Student: The target is a caspase family protein from Salmonella enterica.

Target sequence: MRIALIVGINYYEHGGSLHGCVNDAHEVKAVLERHDGGAVNFDCRLLTGTGPTDRVNRGELKDQIEQLFKTDADIALFYFAGHGHIEATGALLQIVGGDKLIIPFC

Starting binder: QYDNVIIIRLNPRAPDDDRVVDVPAAARDDGRARVVARLIRRRDGRLELELLDPRRVARVERRGGFYALVFDFQ

This is the structural model for those sequences.
Amino acid sequence: MRIALIVGINYYEHGGSLHGCVNDAHEVKAVLERHDGGAVNFDCRLLTGTGPTDRVNRGELKDQIEQLFKTDADIALFYFAGHGHIEATGALLQIVGGDKLIIPFC
Amino acid sequence: QYDNVIIIRLNPRAPDDDRVVDVPAAARDDGRARVVARLIRRRDGRLELELLDPRRVARVERRGGFYALVFDFQ
Repeated sequence: MRIALIVGINYYEHGGSLHGCVNDAHEVKAVLERHDGGAVNFDCRLLTGTGPTDRVNRGELKDQIEQLFKTDADIALFYFAGHGHIEATGALLQIVGGDKLIIPFC
Repeated sequence: QYDNVIIIRLNPRAPDDDRVVDVPAAARDDGRARVVARLIRRRDGRLELELLDPRRVARVERRGGFYALVFDFQ
């Protein structure tokens, strides 16, 4: 069983909105869902933040990331397009309201 | 700063399976997703990373059964 959570955030209230992240998320989902040689591909969930009235909620995102990595899957994949970077202790992601979410590597 | 983060956890208890997992990333210049790396799961649970376009991978971290990849999309 292979599962993926795919997130693309264009709209940021502070810190500068982006233009390609939602499209990137859709493109990545299409590749991950594709059957290749008859193999079962990823079961994908997509979250997008496209504007002031269509936002990714921090609490929901946190819960879904935790569920993703706690699920007993063979491969769990998280994809994020938006403001973010990797630190030694985890990945740091920015959410539309300027809040930050940390994914620990332990 | 780079806008794409990919985090992958390999389950160390999954049955032995020498499978290739394609890792896609989108390119901003043409808006298309393409496979930029492959993860190869070995029978002993090791996860090996094959970079197909190393110029686009800015950072790779491996800790506690996770791989975290950041891609540079020029």

Tutor: Every structure and outcome here is a prediction, and none rests on a binding measurement.

Student: What do the binder changes Y2->A, D3->A and V70->A do in the first round?

Tutor: Computed binding stays about level, so the starting binder remains the reference. On strand 1, A2 rests against target L18, where Y2 only grazed target G82. A3 keeps the backbone hydrogen bond to G82, which needs no particular side chain. On strand 6, the smaller A70 still reaches target I86.

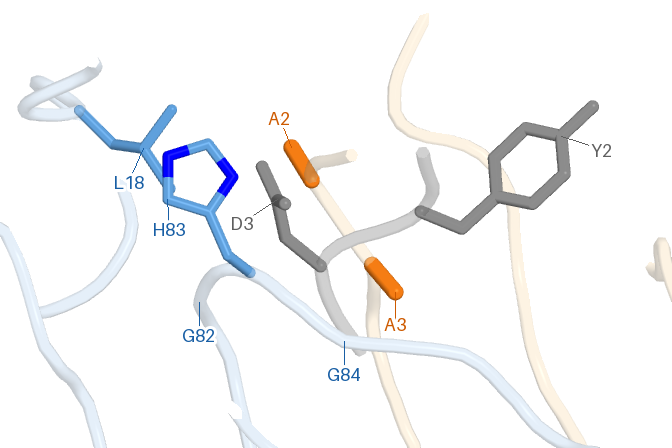
Y2->A and D3->A near target L18 and G82, with the old binder laid onto the new pose, old side chains gray, new ones orange and target residues blue. In every panel, a dashed line is a polar contact in that particular model; the text goes by what most predictions agree on, which may be fewer bonds.

Student: What about D3->M with R63->A?

Tutor: The pair is computed to be neutral and is dropped. M3 adds side-chain contacts with target F80, G84, H85 and I86, while A63 on strand 5 largely gives up target F105. Gain and loss may cancel, or both may matter little.

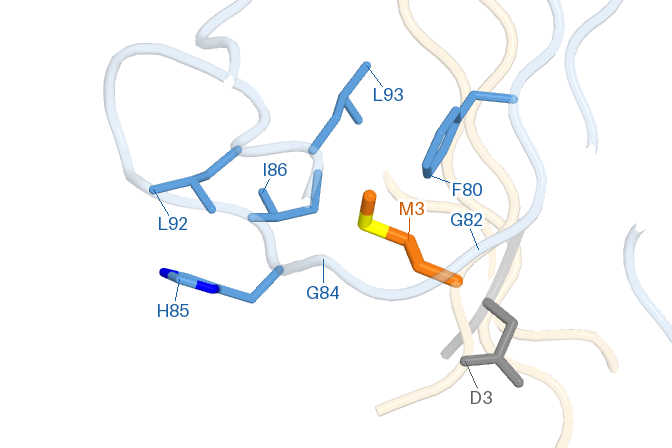
D3->M beside target F80, G82, G84, H85 and I86.

Student: And L10->Q, R28->K and E61->Q?

Tutor: Predicted binding hardly moves, and the reference stands. Q10, ending strand 1, loses most of leucine's contact with target I75, apparently a tolerable loss here. Loop position 28 scarcely meets the target in either form, and Q61 on strand 5 lies against target I86 as the glutamate did.

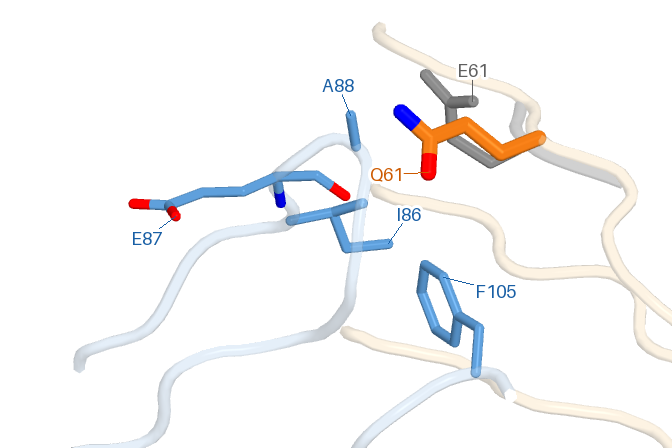
E61->Q near target I86 and F105.

Student: How do R9->M, N11->Y and R59->Y fare?

Tutor: This is a far poorer predicted binder, with no reliable placement on the target. In the reference, R9 on strand 1 hydrogen-bonds to the backbone of target F69, T71 and A73, and loop residue N11 bonds to target D72, A73 and D74. Disrupting that network is a plausible cause, though R59, on strand 5 against target I86, changes too.

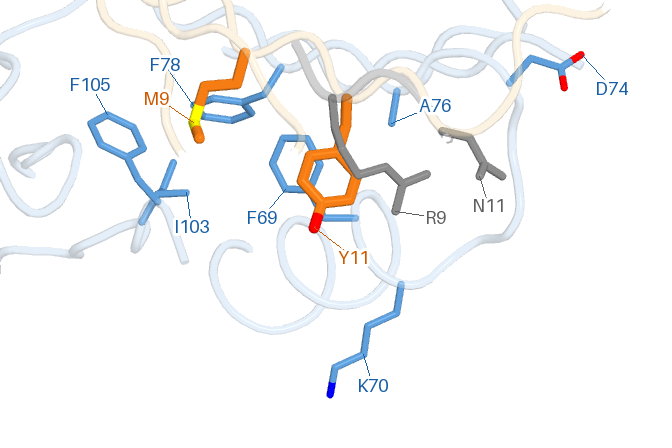
R9->M and N11->Y laid onto the earlier design's pose, near target F69, D74 and A76.

Student: What follows from P24->G, A33->K and F66->L?

Tutor: Computed binding goes down. P24 on strand 2 sits against target V31 and L32, a nonpolar helix surface that glycine has no side chain to cover. Loop residue 33 shifts from target E27 to A30, and residue 66 on strand 6 from target F69 to F105. Any of these could contribute.

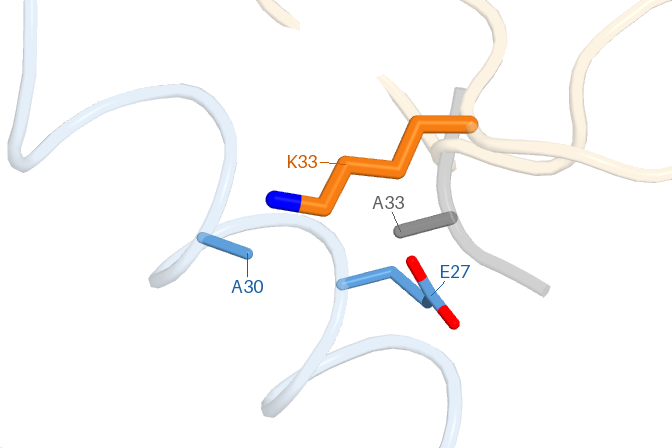
A33->K near target E27 and A30, with the old binder laid onto the new pose.

Student: What happens with A14->N and D22->Y?

Tutor: Together they are computed to be unfavorable. Loop residue N14 keeps alanine's contact with target D74 and adds a hydrogen bond, while Y22 on strand 2 removes a negative charge near target D36. Both look helpful, so the contacts do not explain the result.

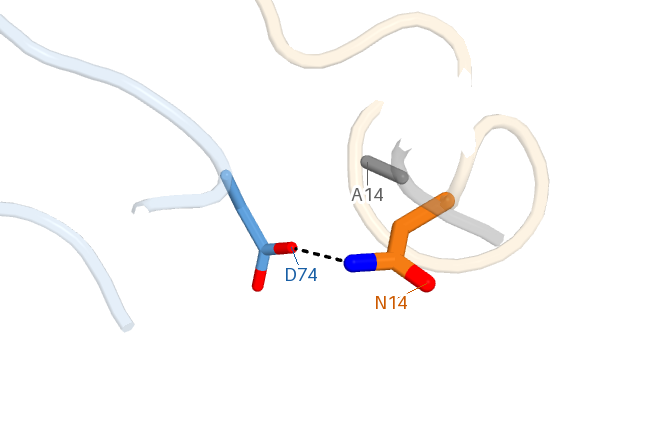
A14->N beside target D74.

Student: And D3->R with D18->N?

Tutor: Computed binding goes up, and this becomes the reference. Loop residue D18 had no lasting contact, whereas N18 hydrogen-bonds to target R2 and D74. A neutral amide probably suits the acidic D74 better than another carboxylate does. R3 simply keeps the backbone bond to target G82, but its share cannot be separated.

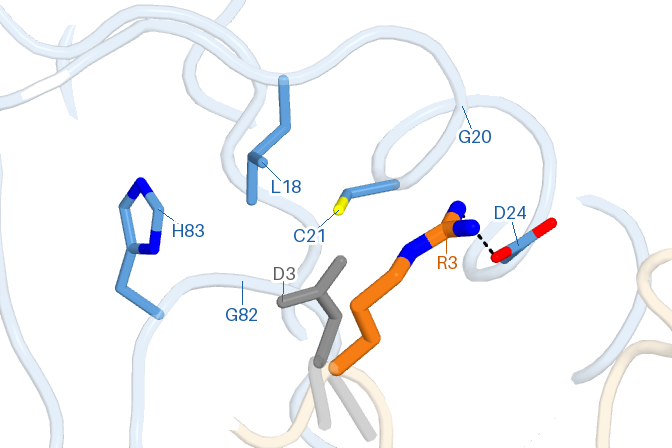
D3->R near target C21, D24, G82 and H83.

Student: What do L10->H and R63->T do?

Tutor: The variant is expected to be a weaker binder. H10 leaves target I75, T63 still meets target F105, and binder N18 loses its bond to target R2. Since Q10 was tolerated earlier, the lost I75 contact alone is an incomplete explanation.

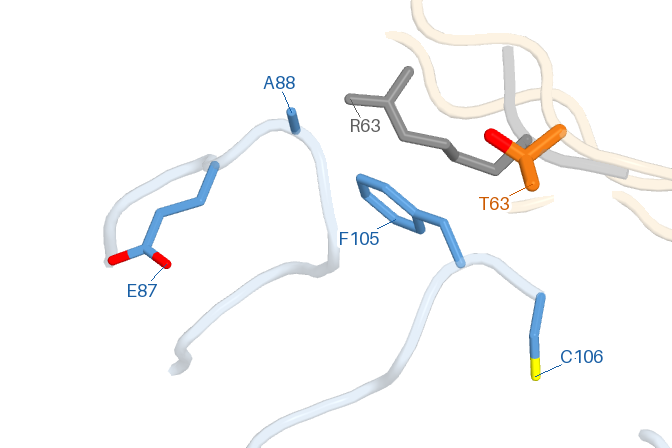
R63->T near target A88 and F105.

Student: How about I7->E, N11->Y and F66->Y?

Tutor: Computed binding falls sharply, and no trustworthy pose emerges. I7 on strand 1 normally nestles among target F69, F78 and I103, where burying a charge would probably be costly. The hydrogen-bonding side chain of binder N11 also goes, and F66, another partner of target F69, is altered, so the cause is not isolated.

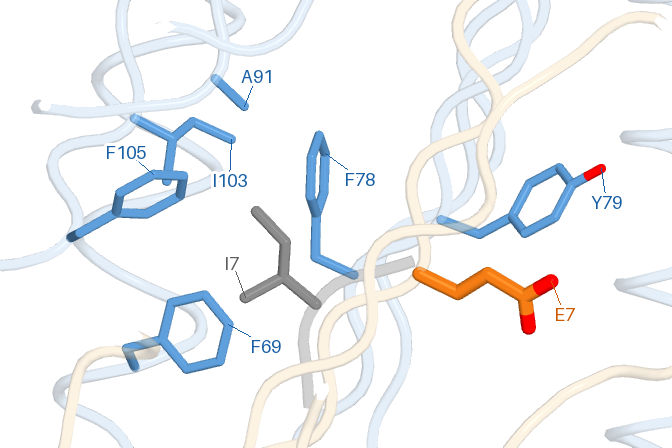
I7->E among target F69, F78 and I103.

Student: What comes of R9->V and A68->M?

Tutor: They are computed to be strongly unfavorable. V9 keeps its backbone pairing with target A76 and contact with F69, but cannot replace arginine's hydrogen bond to the target T71 backbone. M68 on strand 6 touches target F105 as alanine did, while binder F66 loses target F69. The arginine's polar reach may be what is missed.

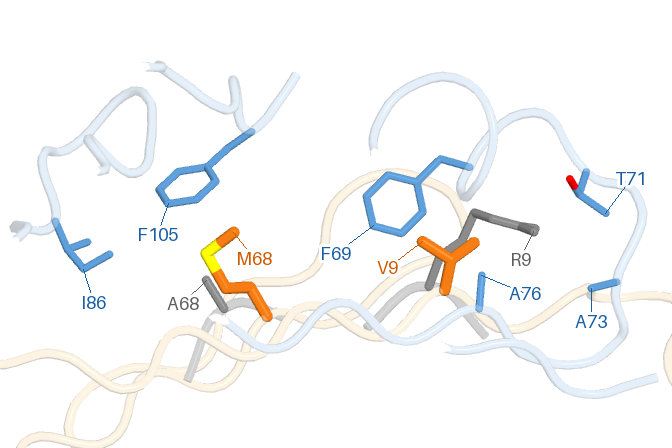
R9->V and A68->M with target F69, T71, A76 and F105.

Student: And N18->Y with R59->W?

Tutor: That gives a poorer predicted binder. Y18 loses the hydrogen bonds to target R2 and D74. W59 lies against target I86 and F105 but lacks arginine's bond to the I86 backbone, and binder R63 loses F105. Aromatic bulk seems not to repay the lost polar contacts.

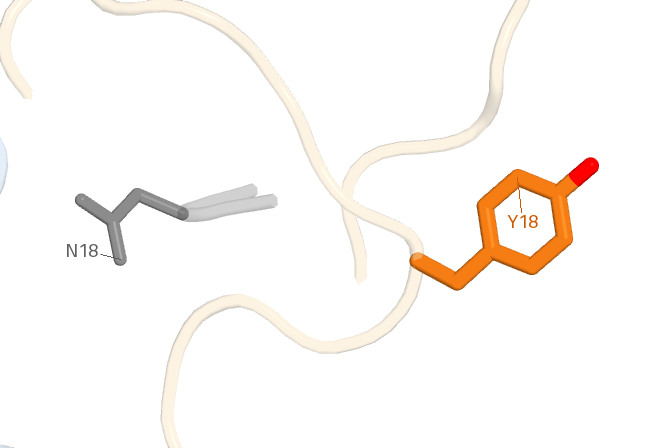
N18->Y, with the old binder laid onto the new pose and no target residue near enough to draw.

Student: Where do R9->H and P15->V lead?

Tutor: Computed binding drops. Like valine, the shorter H9 retains target F69 and A76 but misses the T71 backbone. Loop position 15 only brushes target D74 either way. Binder N18 also loses its bond to target R2, which may add to the cost.

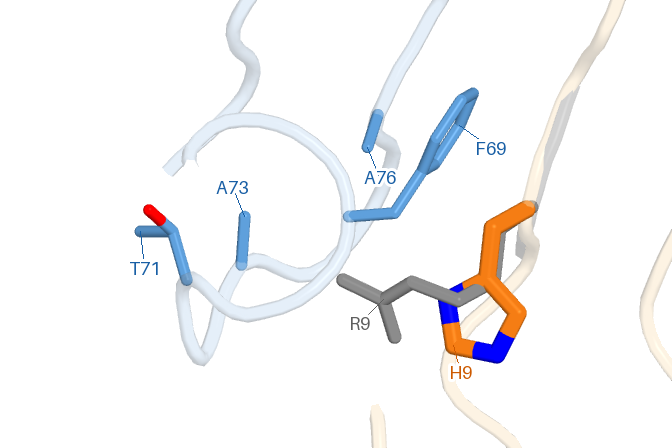
R9->H near target F69, T71 and A76.

Student: What about V5->L and L10->I?

Tutor: This is a better predicted binder and the new reference. On strand 1, L5 keeps the backbone bond to target F80, while its side chain moves from target L93 to F80 and A91. I10 stays on target I75, and binder N18 and V20 gain contacts with target R2. The nonpolar side chains may fit more closely, though neither change is tested alone.

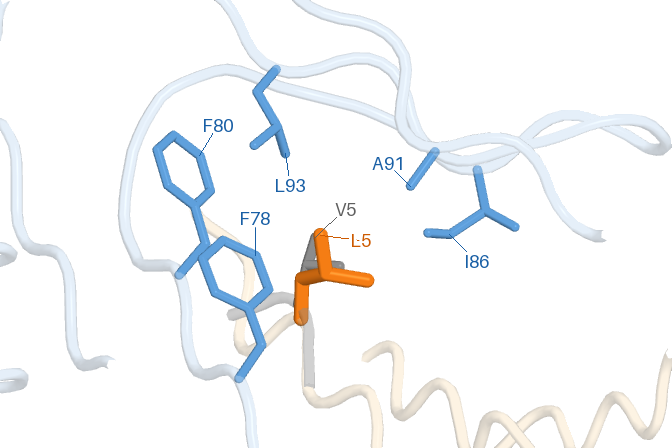
V5->L among target F80, A91 and L93.

Student: How does the round with A26->L, G31->F and E61->Y turn out?

Tutor: It is computed to be unfavorable. In the loop facing the target helix, L26 adds target E27 to its D24 contact, and F31 keeps the backbone bond to target N23. Y61 adds target I86 alongside F105. These added contacts leave the decline unexplained.

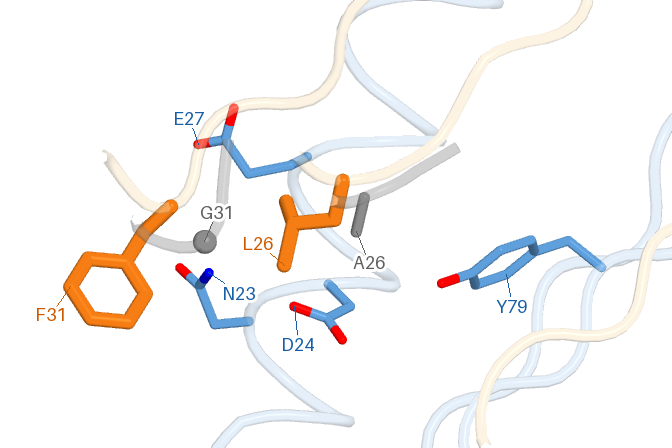
A26->L and G31->F beside target N23, D24 and E27.

Student: And P15->S with A33->V?

Tutor: A weaker binder is expected. S15 remains at the fringe of target D74, and V33 adds target V31 to alanine's E27 and V28. However, binder I10, V20 and G31 lose contacts with target I75, R2 and N23, respectively. The branched valine may nudge the binder out of position.

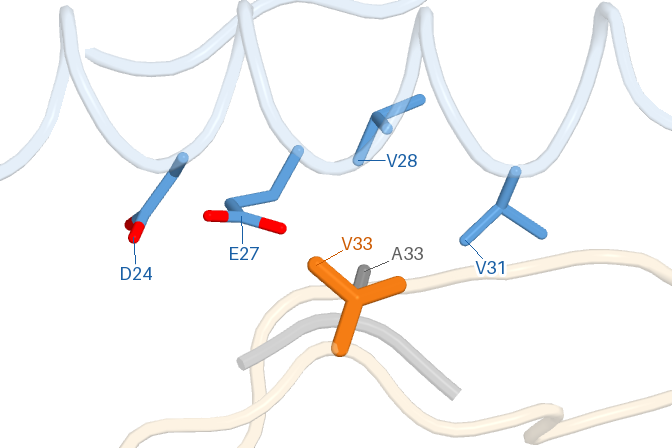
A33->V against target E27, V28 and V31.

Student: What do R3->I, I10->L and A26->F give?

Tutor: Computed binding goes down steeply. I3 gains contact with target F80 and G84, L10 stays on target I75, and F26 stays on target D24. Elsewhere, binder L5 loses its packing with F80, and N18 and V20 lose contacts with target R2. Those losses, or an aromatic ring beside an acid, may contribute, but the size of the drop is hard to explain.

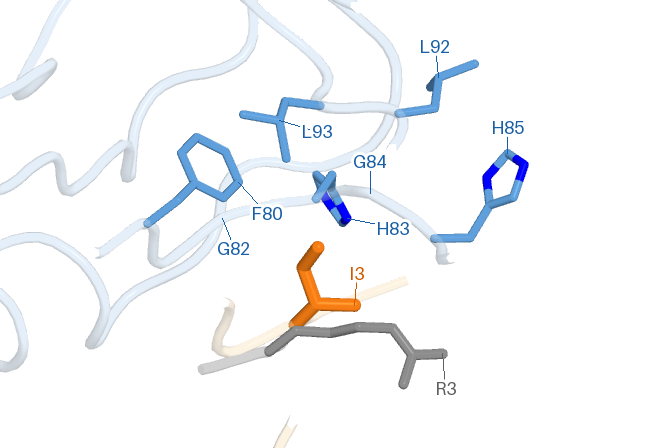
R3->I near target F80, G82 and G84.

Student: What happens with N11->W, N18->Y and G31->S?

Tutor: The result is a much poorer predicted binder. W11 spreads over target A73 through A76 but loses the hydrogen bonds to D72 and A73. Y18 again lets go of target R2 and D74, S31 loses target N23, and binder R9 loses target T71. Extra surface contact apparently cannot replace these hydrogen bonds.

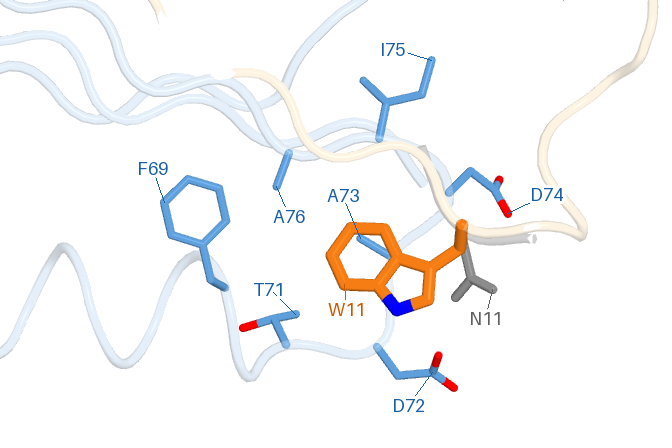
N11->W beside target D72, A73, D74, I75 and A76.

Student: And N4->Q, A26->R and R59->H?

Tutor: These are computed to be favorable and join the reference. R26 forms a salt bridge with target D24, which alanine only touched. Q4 on strand 1 preserves the hydrogen bond and packing with target Y79, and H59 stays against target I86. The charge pairing is a likely contributor, although all three changes arrive together.

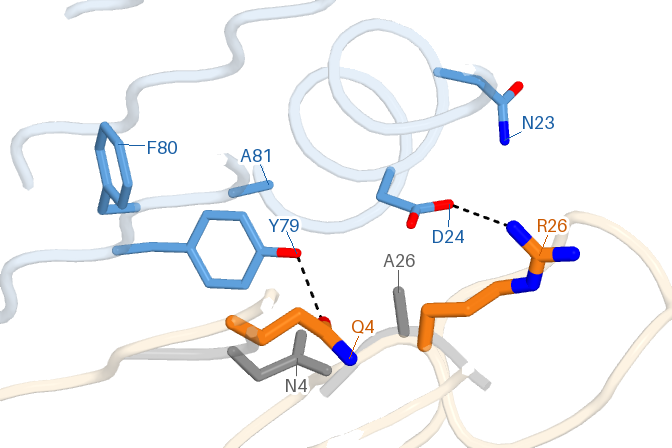
N4->Q and A26->R with target D24 and Y79.

Student: Which design is best overall?

Tutor: That latest reference, which is expected to be a far stronger binder than the start. It carries D3->R, N4->Q, V5->L, L10->I, D18->N, A26->R and R59->H, and its interface is predicted with confidence.

Final binder: QYRQLIIIRINPRAPDDNRVVDVPARARDDGRARVVARLIRRRDGRLELELLDPRRVAHVERRGGFYALVFDFQ

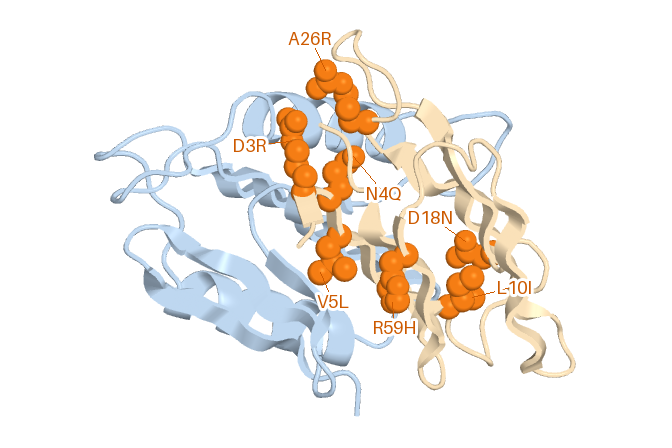
The whole final complex, with the target pale blue, the binder pale orange and side chains that differ from the start as orange spheres.

Student: So what does this target want from a binder?

Tutor: The predictions favor a first strand whose positions 3, 5, 7 and 9 pair backbone to backbone with target G82, F80, F78 and A76. Nonpolar side chains at binder L5, I6, I7, I8 and I10 cover the target's hydrophobic surface, with an amide at position 4 for target Y79.

They also favor specific polar partners: binder R9 reaching the backbone around target T71, N11 for target D72 through D74, N18 bridging target R2 and D74, and R26 opposite target D24. Compact binder residues P24, G31 and A33 fit along the target helix, while F66 covers target F69.

They disfavor designs that put a charge at binder position 7, replace R9, or place aromatics at 11 and 18, though these lessons come from combined changes. Adding bulk just to touch more of the target does not reliably improve predicted binding, least of all when it costs hydrogen bonds.